# Minibinder interface review: a TRAM domain-containing protein

The target is a TRAM domain-containing protein from Paracoccaceae.

Target sequence: MPFIAKTAPIPSLADEHIRIEERPMYGGRDIRVGSEVFLWSSETQGGVGLWGKGTVTAIDPGGPKPAITVRIDQRVNSGNFGLIEIAPHRDSTQDTPIVGLARKLYKHAHNKIAGLTNAEAELLQQNFE

Starting binder: GEEEEEDEEDEEEREEKKKYYTSLLKYLFKVLEEKLNSGKISEREYLIYYYGLLTFKDSVEYYGPDDDDFDEEGFDLARNVLRLGQ

Modelled complex:
Amino acid sequence: MPFIAKTAPIPSLADEHIRIEERPMYGGRDIRVGSEVFLWSSETQGGVGLWGKGTVTAIDPGGPKPAITVRIDQRVNSGNFGLIEIAPHRDSTQDTPIVGLARKLYKHAHNKIAGLTNAEAELLQQNFE
Amino acid sequence: GEEEEEDEEDEEEREEKKKYYTSLLKYLFKVLEEKLNSGKISEREYLIYYYGLLTFKDSVEYYGPDDDDFDEEGFDLARNVLRLGQ
């Protein structure tokens, strides 16, 4: 199961890892070492939306916000994919990947770690191809 | 006992924070609109923060403002809206 982490601004271009401490929601508690994680930076906190993807290399469990360490495997190489592209779908009743993603990221405020369907992950993956 | 008194105090505190954030959000939506209408921010910047405020508003109405992360996220959002176009 792929995951997405919505967190504060992206690390520097020199960083190969990022540490993320966010509340698991929408199946995010199932995250494991080896999990694929899409990286999303909050645009109201200075971020850009989708900026990268990586692999979980360590998890420090405990409390409501387990700390995960993610090796950054790839950064986006295409145009912007962020809040404006998905948040307008947050209240739709349609059963589509963009609606599912919008609900997970923009139905309620919170930085978070969330599980993704394969279709949602495919929507994000297009930004790396 | 202590749990009962703590529960009552937590409920009152939750309602007071909800009232606070509801009032703050009304103000922030107004500030955001004024900045757009005065040309201080672009339509893109307006939409980003408009949906940011809507998302936070739903959290206030749905979850309530009880955890420390909620306050930090709310204060960061408010600060960033107020700084737009400076």

Nothing here was measured experimentally; all structures and effects on binding are computational predictions.

## Binder helix 2 along target I84 and A109

The binder mutant I48H/Y62L/N80Q ranks far worse than the starting sequence. In the parent, I48 lies against target E43 and I84, Y62 rests on target H108, and helix 3's N80 hydrogen-bonds to the backbone of target T44. The mutant cannot be placed reliably on the target, so its contacts offer no explanation.

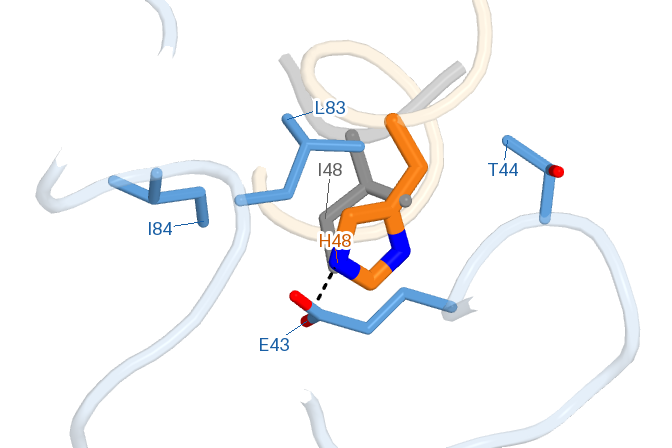
Binder edit I48H near target E43, T44, L83 and I84, with the old side chain gray, the new one orange and target residues blue, as in every close-up. Dashes in these pictures mark polar contacts in a single prediction; the description keeps to bonds found in a majority of the models.

I48L/L54V/F56M is predicted to diminish binding. The edited positions keep their target partners: E43 and I84 for L48, A109 for M56, and a faint touch of R90 for V54. Although new polar contacts form elsewhere, binder T55 loses its hydrogen bond to the target Y106 backbone and its contact with H108. The altered side-chain shapes may seat the helix differently.

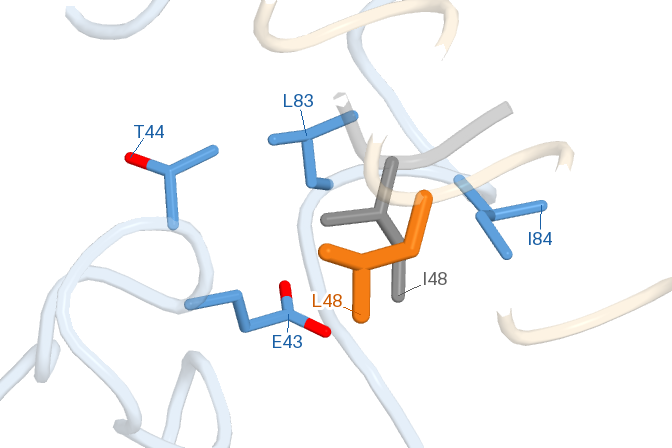
Binder edit I48L beside target E43, T44, L83 and I84.

F56M/S59Y/N80H also brings a predicted loss. M56 lets go of target A109, and Y59 trades serine's hydrogen bond to the A109 backbone for packing against H108 and A109. H80 only grazes target T44, where asparagine made a hydrogen bond. Backbone polar groups need partners when covered, which added bulk may not make up for.

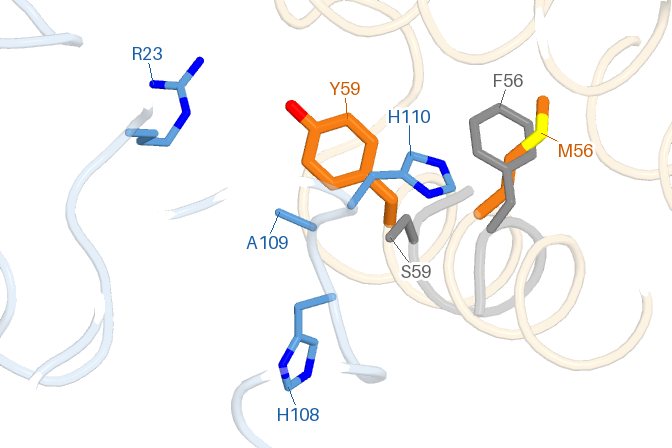
Binder edits S59Y and F56M with target R23, H108, A109 and H110.

## The charged contacts at target R90 and R23

D58Y/E73Q/N80Q ranks far worse than the parent sequence. Y58 still touches target R90 but cannot form aspartate's salt bridge. On helix 3, Q73 largely withdraws from target H110 and N111, while Q80 preserves the bond to the T44 backbone. Binder D69 also loses its salt bridge to target R23, so weakened charge pairing is a plausible cause.

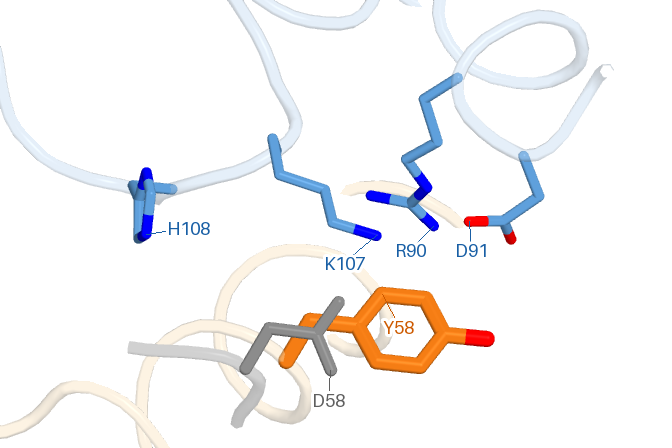
Binder edit D58Y with target R90, D91, K107 and H108.

For Y49D/D67E/L77F, the prediction is a large loss. E67, in the binder loop, keeps the salt bridge to target R23, and F77 stays against target T44. D49, however, gives up the ring's contact with T44, and binder F56 and E73 lose their hold on target A109, H110 and N111. A short, charged side chain probably cannot replace the ring's packing.

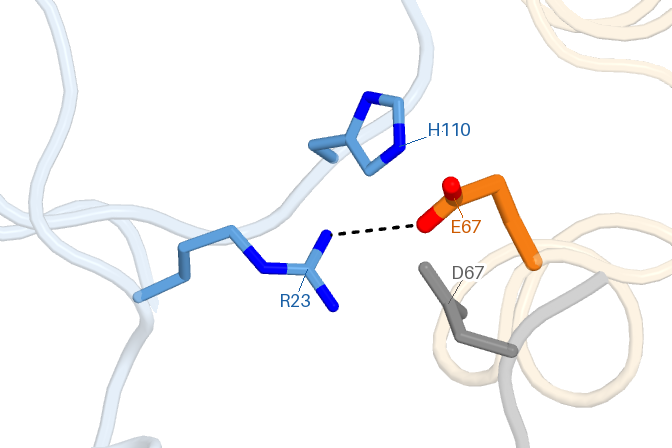
Binder edit D67E near target R23 and H110.

D67E/D69G/D76N ranks worse. E67 again pairs with target R23, but G69 has no side chain to bridge target R23 and K65, and N76 drops a marginal contact with target Q45. Binder E73 also disengages from target H110 and N111. Removing an acid from this basic patch is a likely cost, and glycine may loosen helix 3.

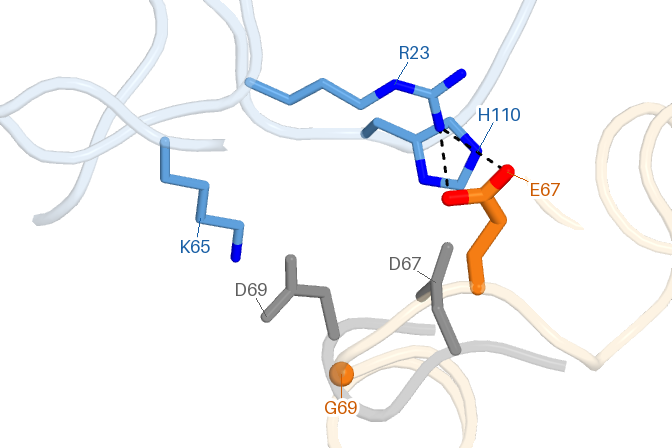
Binder edits D67E and D69G with target R23, K65 and H110.

## The surface around target Y106 and A109

I48V/L54T/F70Y is predicted to diminish binding sharply. V48 retains target E43 and I84, T54 adds a hydrogen bond to target R90, and Y70 makes fuller contact with target H110. These apparent gains do not explain the result. One clue is that binder T55 bonds to R90 in place of the target Y106 backbone, a backbone bond also lost in I48L/L54V/F56M.

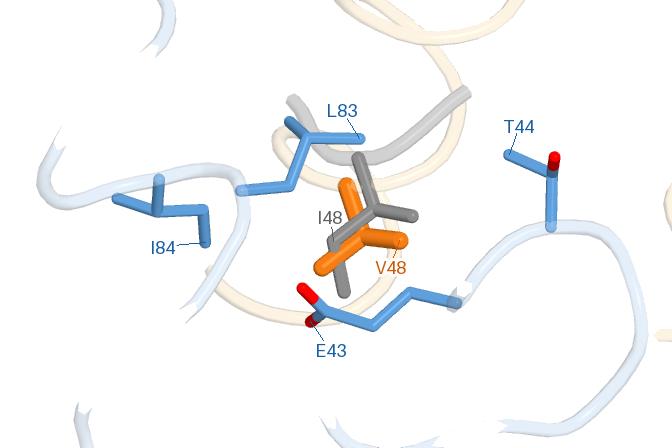
Binder edit I48V beside target E43, T44, L83 and I84.

Y49F/T55S/E73F is predicted to boost binding and becomes the parent sequence. F49 keeps the contact with target T44 without a hydroxyl. S55 preserves the bond to the target Y106 backbone, and its own backbone now hydrogen-bonds to that of target A109, perhaps because losing a methyl lets the helix come closer. F73 exchanges glutamate's contacts with target H110 and N111 for ring packing against Q45 and A109. The gain belongs to the edits as a set.

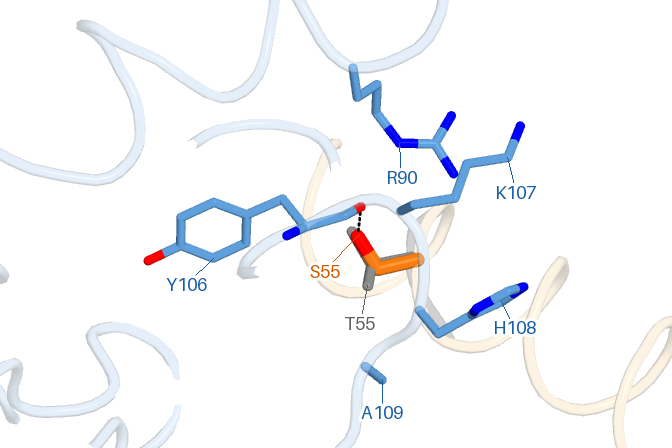
Binder edit T55S with target R90, Y106, K107, H108 and A109.

F49Y/D58E/Y62K gives a large predicted loss against this new parent. Y49 still meets target T44, and E58 keeps the salt bridges that D58 now makes to target R90 and K107. K62 abandons target H108 and puts a positive charge near K107, where repulsion is likely. Binder S55 also loses its backbone-to-backbone bond with target A109, and binder Y51 leaves target R90.

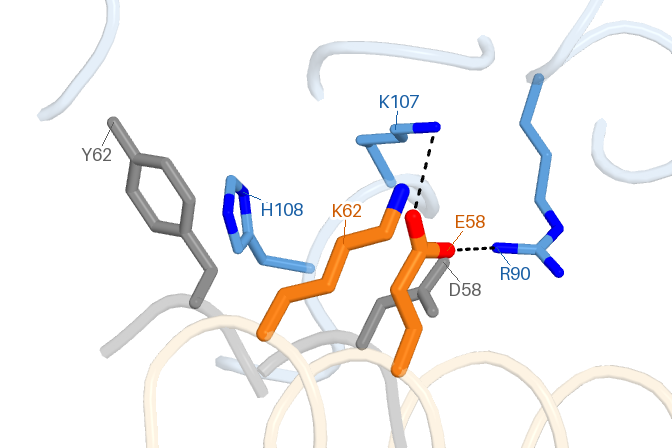
Binder edits D58E and Y62K with target R90, K107 and H108.

S59T/F73Y/N80L ranks about level with the parent sequence, which is retained. T59 preserves the bond to the target A109 backbone, and Y73 covers target Q45 and A109 as phenylalanine does. L80 cannot hydrogen-bond to target T44, though the backbone of binder I48 gains a bond to that residue. The N80 bond therefore looks dispensable in this combination.

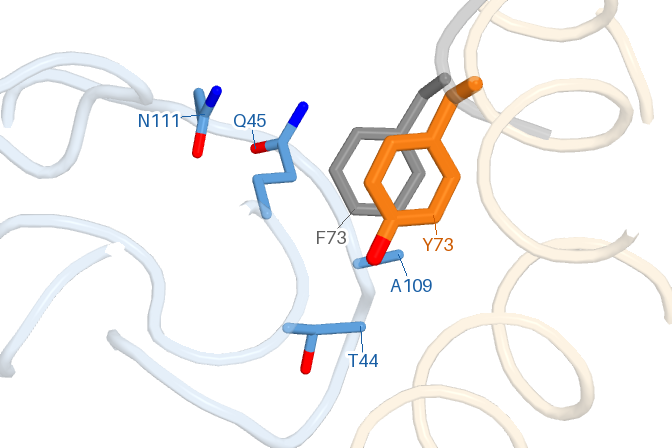
Binder edit F73Y among target T44, Q45, A109 and N111.

## Packing along the length of helix 2

L47A/L54Y/Y63Q ranks far worse. A47 still reaches target I84, with less side chain to offer, and Y54 stays against target R90. Q63 loses the ring's contacts with target M25, H108 and H110, suggesting that this site needs a broad side chain. The Y51 contact with target R90 and the backbone pairing of S55 with target A109 also disappear.

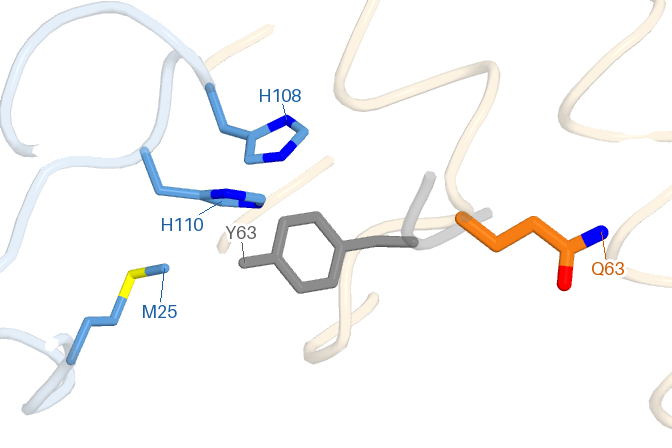
Binder edit Y63Q near target M25, H108 and H110.

With F49L/F56Y/D67Q, binding is predicted to weaken. Y56 keeps the contact with target A109, but L49 only brushes target T44, and neutral Q67 forfeits the salt bridge to target R23. Binder I48 also slips off target I84, and S55 loses its bond to the target Y106 backbone. The loss may be spread over several sites.

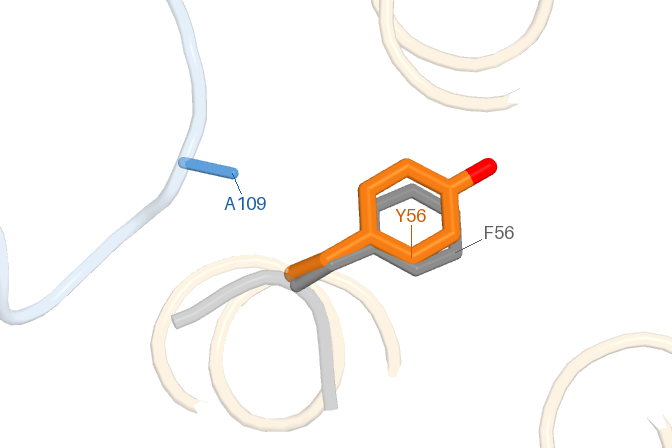
Binder edit F56Y next to target A109.

A large predicted loss follows I48H/Y51T/F56V. H48 keeps target E43 and I84 and adds L83, while V56 remains against target A109. T51 touches target L83, A87 and Y106 but cannot reach P88 and R90 as tyrosine does. Shrinking that ring and setting a polar histidine against hydrophobic residues could both contribute.

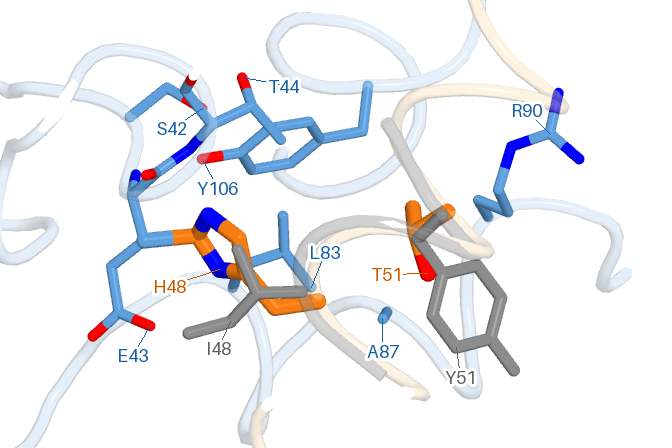
Binder edits Y51T and I48H with target S42, E43, T44, L83, A87, R90 and Y106.

R44M/S55F/D67T ranks far worse than the parent sequence. No dependable bound arrangement emerges, so only the old contacts can guide interpretation. Binder R44 lies against target I84, D67 pairs with target R23, and S55 fits closely against the target backbone at Y106 and A109. Phenylalanine lacks serine's hydroxyl and is probably too large for that space.

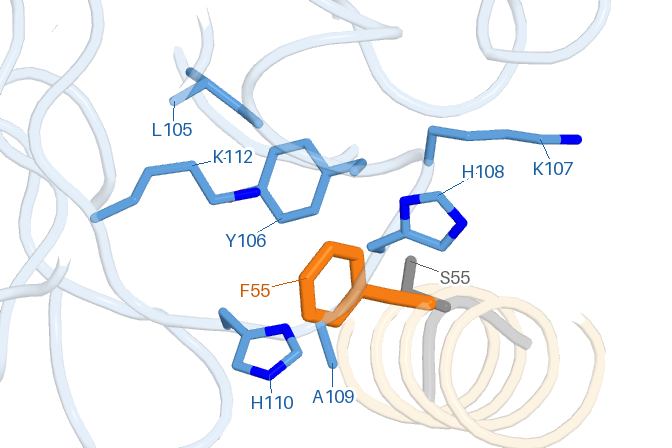
Binder edit S55F laid onto the earlier design's pose, with target L105, Y106, K107, H108, A109, H110 and K112.

R44A/L47F/G52D is predicted to diminish binding greatly, and its position on the target is likewise uncertain. In the parent, binder R44 and L47 both contact target I84, while G52 just skims target T44 and L83. Aspartate there may force a charge into a tight gap, though the reshaped contacts with I84 could also be responsible.

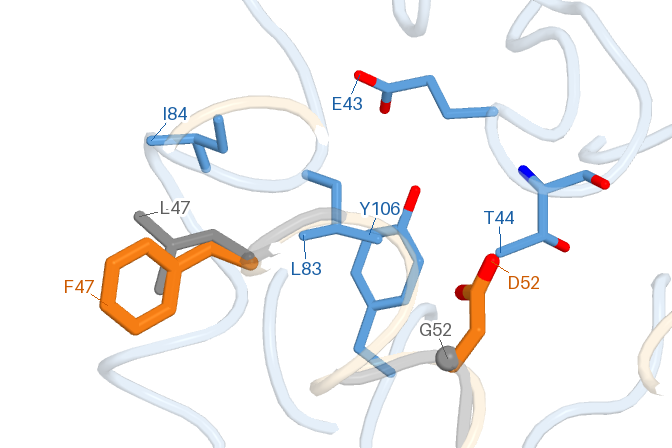
Binder edits G52D and L47F laid onto the earlier design's pose, with target E43, T44, L83, I84 and Y106.

## Around target H108 and H110

S59D/Y62D/F70V yields a predicted gain and is carried forward as the parent sequence. D59 keeps the bond to the target A109 backbone, adds bonds to the backbone and side chain of H110, and nestles against H108 through H110. D62 hydrogen-bonds to target H108, which tyrosine only rested against. V70 gives up a faint contact with target H110, while binder D69 moves against that histidine. Short carboxylates plausibly suit this stretch of hydrogen-bond donors, although no edit is tested alone.

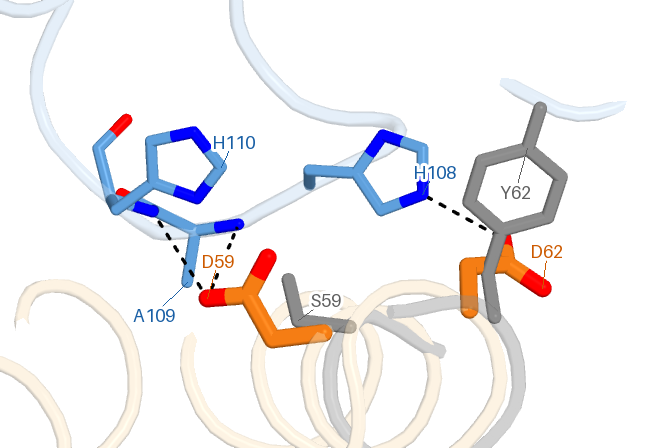
Binder edits S59D and Y62D with target H108, A109 and H110.

Y63L/D67N/F73Y ranks worse than this parent. L63 loses the ring's contacts with target R23, H108 and H110, and N67 loses the salt bridge to R23. Y73 gains a hydrogen bond to target T44 but leaves Q45 and N111. Since F73Y also appears in a mutant with no net change, positions 63 and 67 are the likelier sources of the loss.

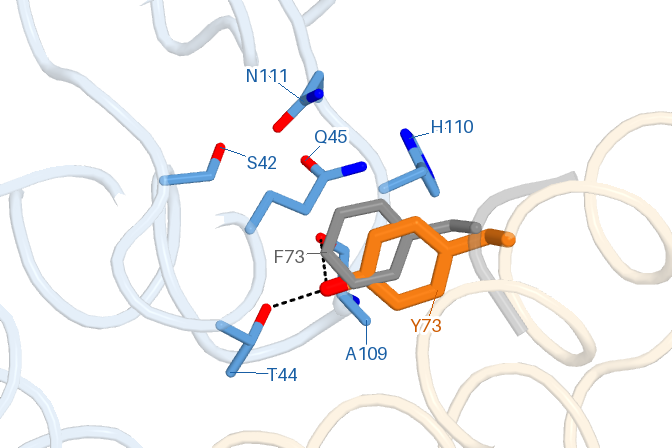
Binder edit F73Y with target S42, T44, Q45, A109, H110 and N111.

## What this target wants from a binder

The best design carries Y49F/T55S/S59D/Y62D/F70V/E73F. It ranks far better than the start, and its interface is predicted with confidence.

Best binder: GEEEEEDEEDEEEREEKKKYYTSLLKYLFKVLEEKLNSGKISEREYLIFYYGLLSFKDDVEDYGPDDDDVDEFGFDLARNVLRLGQ

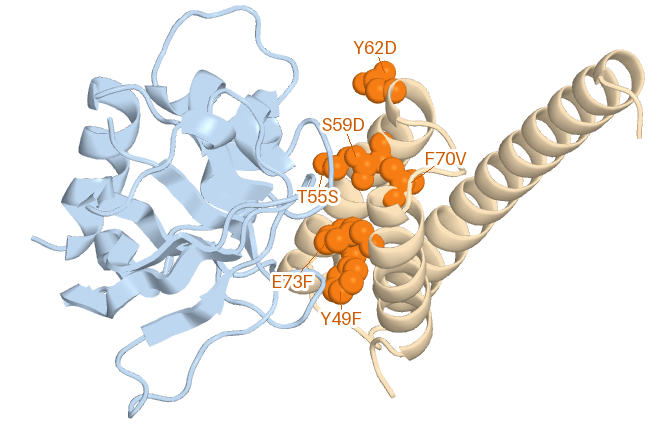
The whole final complex, with the target pale blue, the binder pale orange and side chains that differ from the start as orange spheres.

Every mutant combines several edits, so preferences at single positions are inferences. The predictions favor hydrophobic packing on the target patch around L83 and I84, supplied by binder L47 and I48, with Y51 extending across to target P88 and R90. They also favor rings at binder 49 against target T44, at 63 against H108 and H110, and at 73 against Q45 and A109.

Along target Y106 to H110, short polar side chains do best: binder S55 bonds to the target backbone, and D59 and D62 engage the histidines. Acids at binder 58, 67 and 69 complement the target's basic residues, with D58 facing R90 and K107, D67 facing R23, and D69 facing R23 and K65.

The predictions argue against bulk at binder 55, charge at 49 or 52, lysine at 62, removing the rings at 51 or 63, and neutralizing the acids. Even conservative replacements of I48 and F56 appear only in mutants that rank worse, so both are best left alone. New side-chain contacts deserve caution when they come at the expense of hydrogen bonds to the target backbone at Y106 and A109.